# Reshaping a nanobody against a helix-hairpin-helix protein

The target is a helix-hairpin-helix domain-containing protein from Thiomicrorhabdus, and the sequence here may be just one domain of it. The binder is a 122-residue nanobody (VHH).

Target: MKSIRSLLTALALSILSFQAAASPVNVNTASVEEISSALKGIGPAKAQAISDFCQQKKCTTAEDLLQVKGIGEKTLAKISADLQFE

Starting nanobody: EVQVVESGGGLVQPGGSLRLSCAASGFDFSGSNKYVGWYRQAPGNQHERVAIILSSGDTYYPDSVKGRFTISRDNAKNTGYLQMNSLKSEDTAVYYCATIERSDDGTLKYYWGQGTQVTVSS

A model of the two together, with the target as the first chain:
């Protein structure tokens, strides 16, 4: 009885760990914390700026973020694969 | 004063190719934060971005043209190009070039051309 429940718990933890891999973030709907956590090199201030910009004008493409202070072409290249807009 | 002039449009059959040119004057392509974009507008529709090339040479395309269109730039000539292959009837539009300067605060300043017509028809 006890060993079966312990085994199932270990399996569930392993599955959750595997799902911790980076996922694209929806910059139109995600929280500032989610944006900062998902986007390499994006701290709280830049994540707030991205969130504010995309809430005022829905972002539809990665290059829309070039309009955000501190998001130049080098930063955009680092994060573009991790962006979603819908 | 910045001037942008497109050329290379015309009538082409489906499956054909066209190469558009975007000649700029009064705008220096060299340096950072200087971009070239190609946009199109069919009657009754909003502008659609079909390509942008950044100062780094990085390019971005929507799925509707990816793999068929290629943007490039020649900074020495202050000229951008759009190579359009495998053209379809839905590519029929007026194509506009924009030269774009990004300020450190994220402000984009666009300088638009007058457009060149591309018609894809049998």
């Amino acid at each position: 009885m006890k060993s079966i429940r312990s085994l199932l718990t270990a399996l569930a933890l392993s599955i959750l760990s595997f799902q911790a891999a980076a996922s694209p973030v929806n910059v139109n709907t995600a929280s500032v914390e989610e944006i900062s956590s998902a986007l390499k090199g994006i701290g709280p201030a830049k994540a707030q700026a991205i969130s504010d910009f995309c809430q005022q004008k829905k972002c539809t493409t990665a290059e829309d973020l070039l309009q955000v202070k501190g998001i130049g072409e080098k930063t955009l290249a680092k994060i573009s694969a991790d962006l979603q807009f819908e | 004063e910045v001037q942008v002039v497109e050329s290379g449009g015309g009538l082409v059959q489906p499956g054909g190719s066209l190469r558009l040119s975007c000649a700029a004057s009064g705008f220096d392509f060299s340096g950072s934060n200087k971009y070239v974009g190609w946009y199109r507008q069919a009657p009754g529709n909003q502008h659609e971005r079909v390509a942008i090339i950044l100062s780094s040479g990085d390019t971005y395309y929507p799925d509707s043209v990816k793999g068929r269109f290629t943007i490039s730039r020649d900074n020495a000539k202050n000229t951008g190009y759009l190579q359009m292959n495998s053209l379809k009837s839905e590519d029929t539009a007026v194509y506009y070039c924009a030269t774009i300067e990004r300020s450190d605060d994220g402000t984009l300043k666009y300088y638009w051309g007058q457009g060149t017509q591309v018609t894809v028809s049998s």

The site spans helices and loops near the target's C-terminus, mixing acidic E63 and E73, polar Q67 and hydrophobic L66 and L76. The starting nanobody meets it with all three binding loops (CDR1, CDR2 and CDR3) and framework residue R49. Numbering runs sequentially along each chain, without an antibody scheme.

Every structure and outcome here is computed, and none is measured. Each round makes one swap in the template, the best design so far.

## Round 1: S56N

Q: Binder S56, in CDR2, hydrogen bonds to target E73 through backbone and side chain. Is S56N expected to improve, impair or maintain binding?

A: It likely improves it, and joins the template. Asparagine keeps the backbone bond and rests against E73 in place of the side-chain bond. It may also suit the loop's turn better.

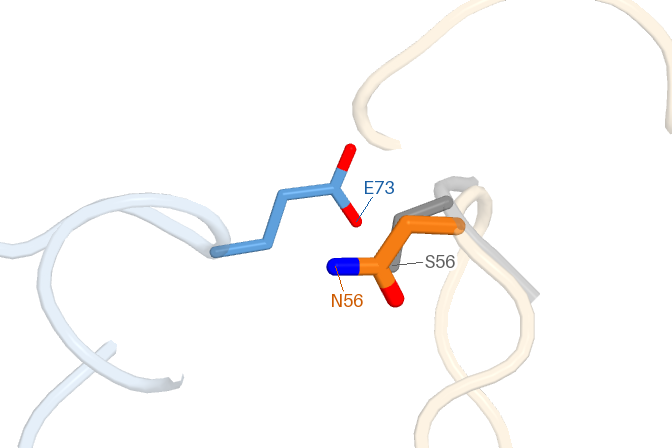
S56N beside target E73, with the old side chain gray, the new one orange and the target blue. Each close-up shows one of several predicted models, with close polar atoms joined by dashes; some don't hold up in repeat predictions, and the text doesn't count them.

## Round 2: G106L

Q: Binder G106, in CDR3, only grazes target L66 and Q67. What is the verdict on G106L: tighter, looser or the same?

A: Tighter, by prediction, so it is kept. Leucine lies against target Q67 and K69, plausibly covering the carbon stretches of these polar side chains. Elsewhere, binder Y60 trades target A62 and E63 for S80, and binder R102 loses a hydrogen bond to target V68's backbone.

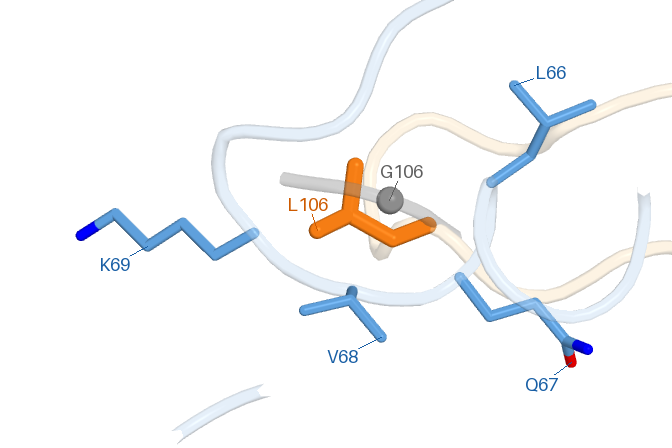
G106L with target L66, Q67, V68 and K69.

## Round 3: I52Y

Q: Binder I52, in CDR2, sits against target E63. Does the I52Y variant hold on as well as before?

A: No, its predicted hold is far weaker, so I52 stays. The variant has no reliable placement on the target. The ring may be too bulky beside E63, which also forms a salt bridge with binder R49.

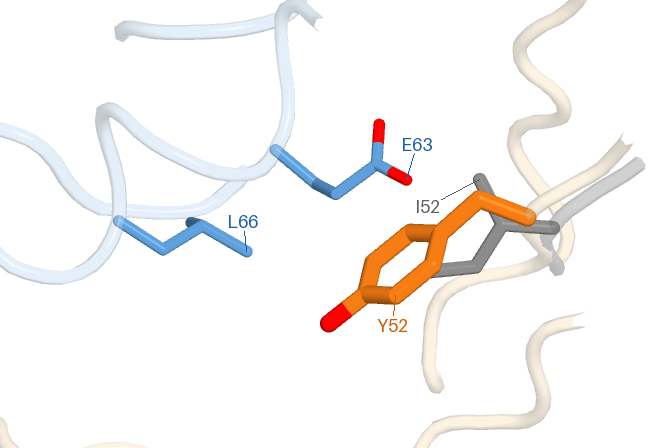
I52Y with target E63 and L66.

## Round 4: L108G

Q: Binder L108, in CDR3, leans on target Q67. Will L108G let the binder engage more strongly?

A: No, much less strongly in the prediction, and L108 remains. No convincing complex emerges. Glycine probably gives up the packing and makes the loop floppier.

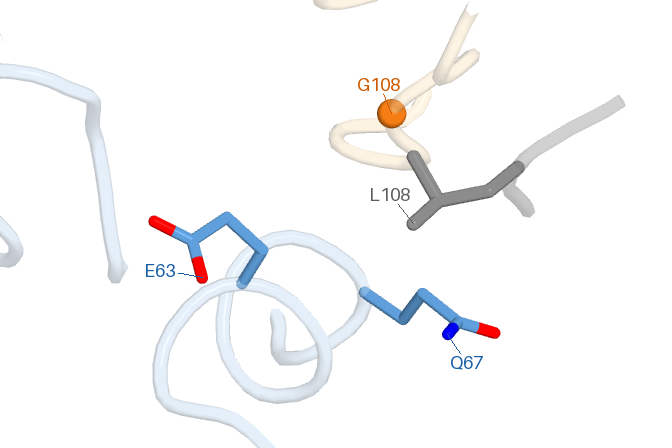
L108G with target E63 and Q67.

## Round 5: Y35V

Q: Binder Y35, in CDR1, touches target L66. Will the target be bound less tightly after Y35V?

A: Yes, far less tightly as modelled, and the swap is dropped. The binding arrangement becomes uncertain. Valine may be too short to cover the leucine as a ring does.

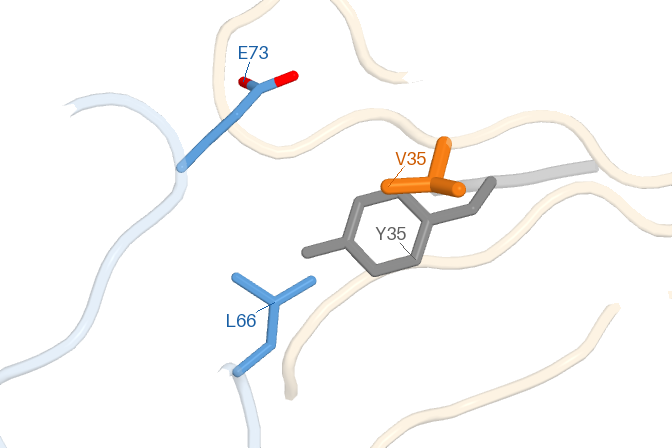
Y35V with target L66 and E73.

## Round 6: Y35I

Q: Binder Y35 is still in place against target L66. True or false: Y35I would outperform the template.

A: False, it is predicted to fall far short, again without a settled position on the target. Y35 stays. Isoleucine is larger than valine but no remedy, suggesting that hydrophobicity cannot replace tyrosine's shape and reach.

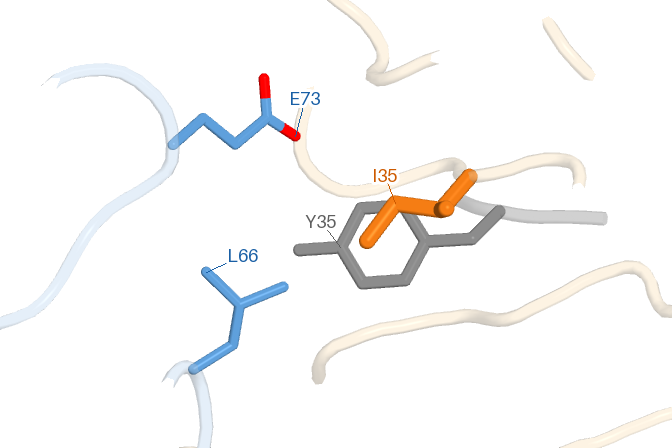
Y35I with target L66 and E73.

## Round 7: L54G

Q: Binder L54, in CDR2, nestles against target L66 and E73. Should L54G improve, impair or maintain binding?

A: It is expected to impair it greatly, so L54 is retained. With no dependable structure to inspect, a reasonable guess is that glycine leaves a gap over target L66.

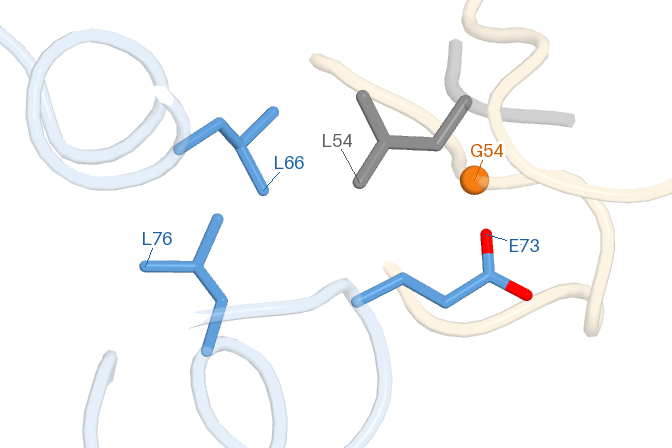
L54G with target L66, E73 and L76.

## Round 8: D58R

Q: Binder D58, in CDR2, makes only glancing contact with target E73 and A77. Is binding tighter, looser or the same with D58R?

A: Far looser, by computation, and the template is unchanged. A positive charge near E73 looks attractive on paper, but the variant cannot be placed with confidence, and the contacts do not explain why.

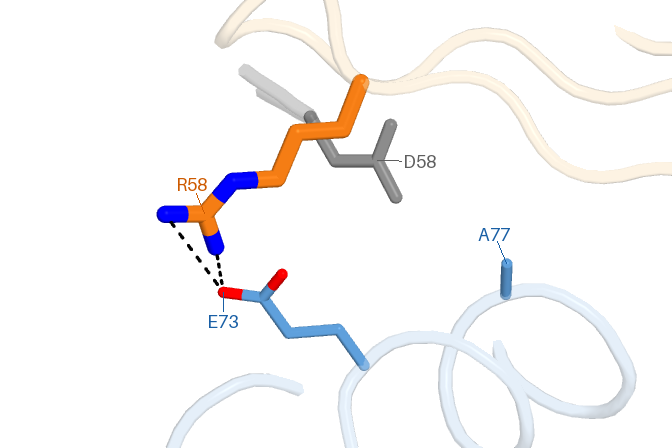
D58R with target E73 and A77.

## Round 9: R102L

Q: Binder R102, in CDR3, hydrogen bonds to the backbone of target L66 and I71 and presses against L66. Does R102L hold on just as well?

A: No, its modelled grip is much weaker and its position unresolved, so R102 stays. Leucine's side chain cannot donate hydrogen bonds, which probably leaves those backbone carbonyls without a partner.

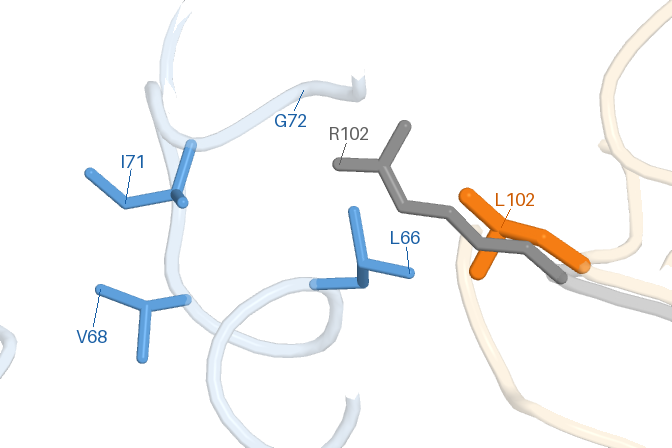
R102L laid onto the earlier design's pose, with target L66, V68, I71 and G72.

## Round 10: E101D

Q: Binder E101, in CDR3, has no consistent contact with the target. Will E101D strengthen engagement?

A: No, predicted engagement is far weaker, with no clear binding mode, and E101 is kept. Contacts cannot explain this. The shorter side chain might disturb the loop that presents neighbouring R102.

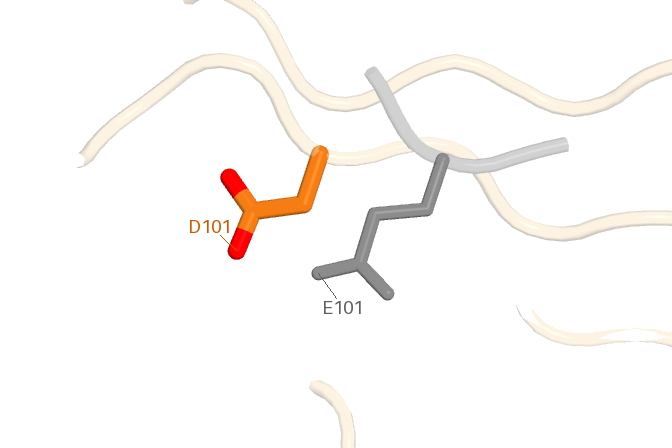
E101D, with no target residue close enough to draw.

## Round 11: L106I

Q: Binder L106 rests on target Q67 and K69. Will the target be held less tightly after L106I?

A: Yes, far less tightly in the prediction, which finds no trustworthy arrangement. L106 remains. Isoleucine has the same atoms but branches nearer the backbone, which may spoil the fit or the loop's shape.

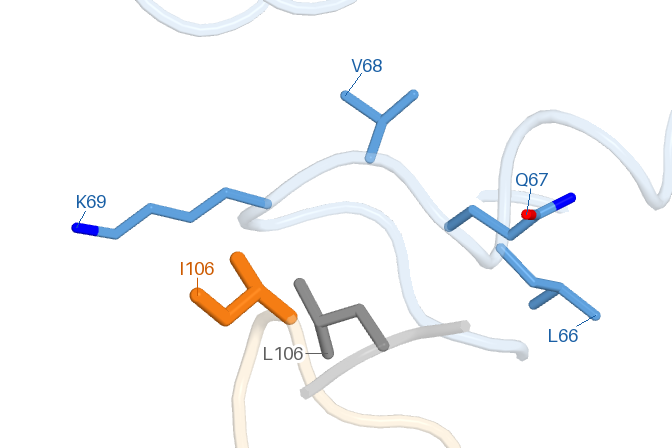
L106I with target L66, Q67, V68 and K69.

## Round 12: R102Q

Q: Binder R102 still bridges the backbone of target L66 and I71. True or false: R102Q would beat the template.

A: False, it is computed to do much worse and is discarded. Glutamine preserves the hydrogen bond and packing at L66 but loses the bond to I71. Spanning this stretch seems to need arginine's length and broad, charged tip.

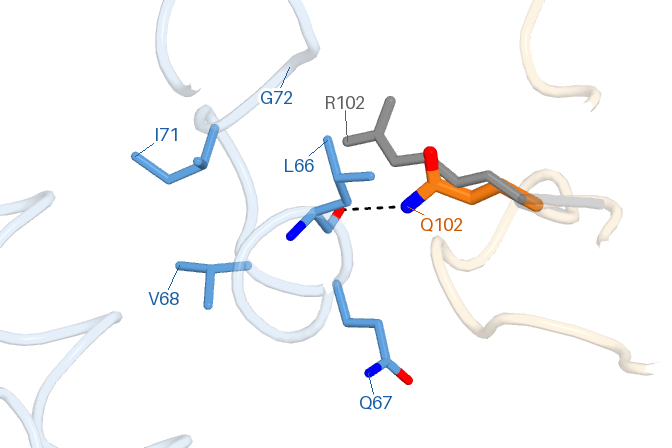
R102Q with target L66, Q67, V68, I71 and G72.

## Round 13: N56G

Q: In the current template, binder N56 lies against target E73 and hydrogen bonds to it through both backbone and side chain. Would N56G improve, impair or maintain binding?

A: It is predicted to improve it, and G56 is carried forward. Only the backbone bond survives, so contacts do not explain the gain. Asparagine, and glycine even more, tolerates backbone angles awkward for serine, so an easier turn could account for both results here.

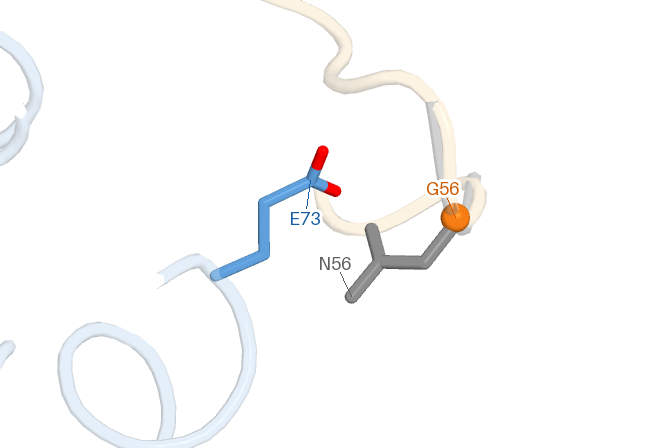
N56G with target E73.

## Round 14: D58Y

Q: Binder D58 still just brushes target E73 and A77. What is the verdict on D58Y: tighter, looser or the same?

A: Tighter, as modelled, and Y58 enters the template. Tyrosine spreads across target E73, K74 and A77. Its flat ring probably covers this helix in a way that neither short aspartate nor flexible, charged arginine can.

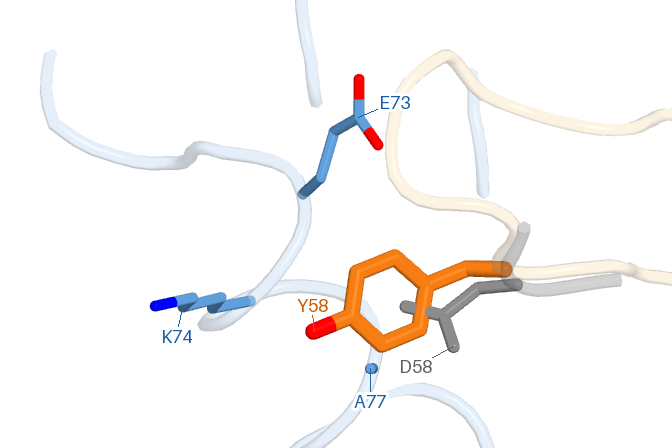
D58Y with target E73, K74 and A77.

## Round 15: S55N

Q: Binder S55, in CDR2, makes a backbone hydrogen bond to target E73. Does S55N hold on as well as the template?

A: No, its predicted hold is much poorer, so S55 stays. The backbone bond persists, leaving the loss unexplained by contacts. The larger side chain may crowd the turn.

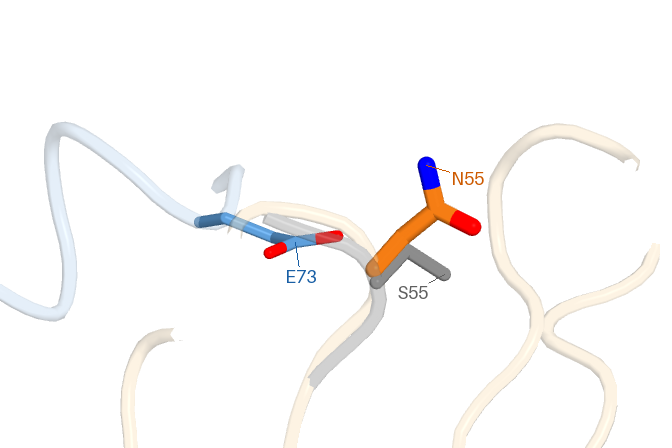
S55N with target E73.

## Round 16: Y60V

Q: Binder Y60, in CDR2, now touches target A62, L76 and S80 and hydrogen bonds to A77's backbone. Will Y60V engage the target more strongly?

A: No, less strongly by prediction, and Y60 is retained. Valine reaches only S80. Binder L54 also loses target L66, R102 its bond to target I71, and R49 its contact with target T61. New contacts, from binder Y35 to target E73 and binder Y39 and R49 to target E63, apparently do not compensate. Tyrosine may help seat the whole interface.

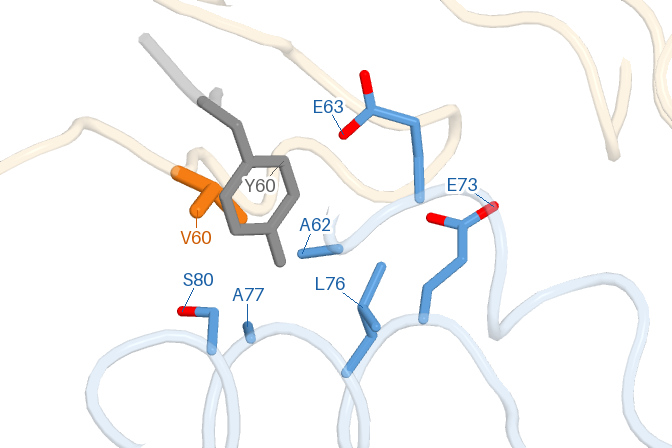
Y60V with target A62, E63, E73, L76, A77 and S80.

## Round 17: Y35K

Q: Binder Y35 continues to cover target L66. Will the target be bound less tightly after Y35K?

A: Yes, predicted binding is far weaker, with no well-defined complex, and Y35 stays. Lysine has reach but brings a charge toward a hydrophobic residue. Like valine and isoleucine, it lacks the ring that this spot appears to favor.

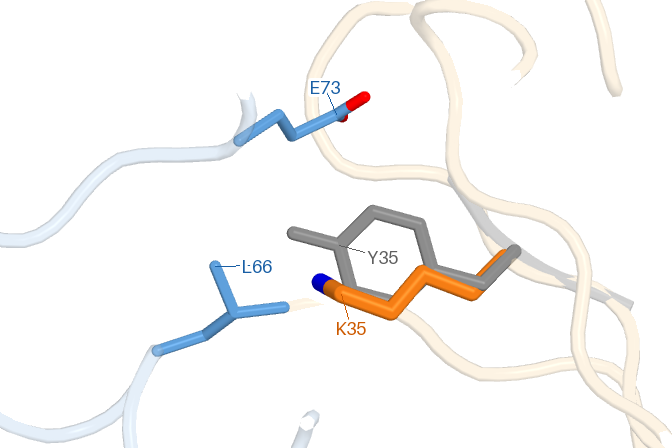
Y35K laid onto the earlier design's pose, with target L66 and E73.

## Round 18: L106G

Q: Binder L106 lies against target Q67 and K69. True or false: L106G, restoring the starting residue, would outperform the template.

A: False, it is predicted to do far worse, so L106 stays. Glycine merely skims target L66 and Q67. Hydrogen bonds from binder Y60 to target A77 and binder L108 to target Q67 also disappear, suggesting that leucine steadies more than its own contacts.

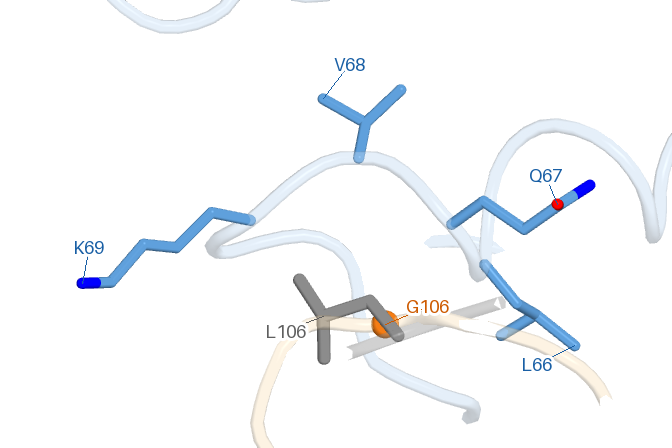
L106G with target L66, Q67, V68 and K69.

## The final design: S56G/D58Y/G106L

The best design carries S56G/D58Y/G106L, having reached G56 by way of asparagine. It is predicted to bind far better than the start, and its interface is modelled with confidence.

Final nanobody: EVQVVESGGGLVQPGGSLRLSCAASGFDFSGSNKYVGWYRQAPGNQHERVAIILSGGYTYYPDSVKGRFTISRDNAKNTGYLQMNSLKSEDTAVYYCATIERSDDLTLKYYWGQGTQVTVSS

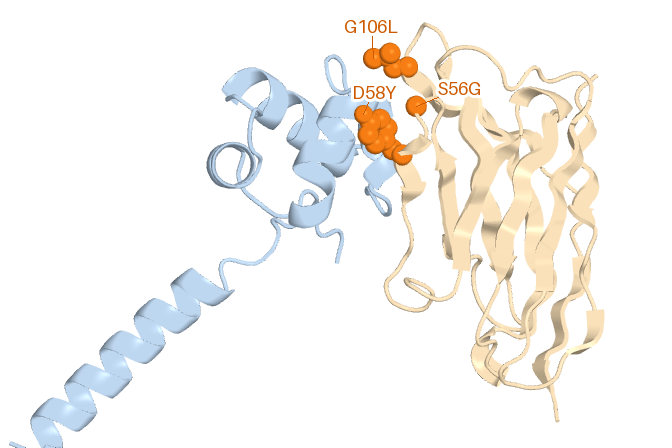
The whole final complex, with the target pale blue, the binder pale orange and the side chains that differ from the start as orange spheres.

## What this target wants from a binder

The predictions favor surrounding target L66 with an aromatic ring at binder position 35, leucine at 54 and arginine at 102, whose tip reaches the target's backbone. Beside target E63, the best design keeps binder R49 for a salt bridge and the compact, hydrophobic I52.

Along the target helix from E73 to S80, they favor tyrosines at binder positions 58 and 60, with small S55 and G56 making backbone hydrogen bonds to target E73. Around target Q67 and K69, they favor leucines at binder positions 106 and 108, a reminder that polar residues also offer packing surface.

The predictions argue against stripping the binder's contact leucines to glycine, removing the rings at 35 or 60, enlarging 52 or 55, shortening 102 or placing arginine at 58. Even conservative swaps deserve caution: L106I and E101D both carry large predicted costs, although E101 makes no steady contact with the target.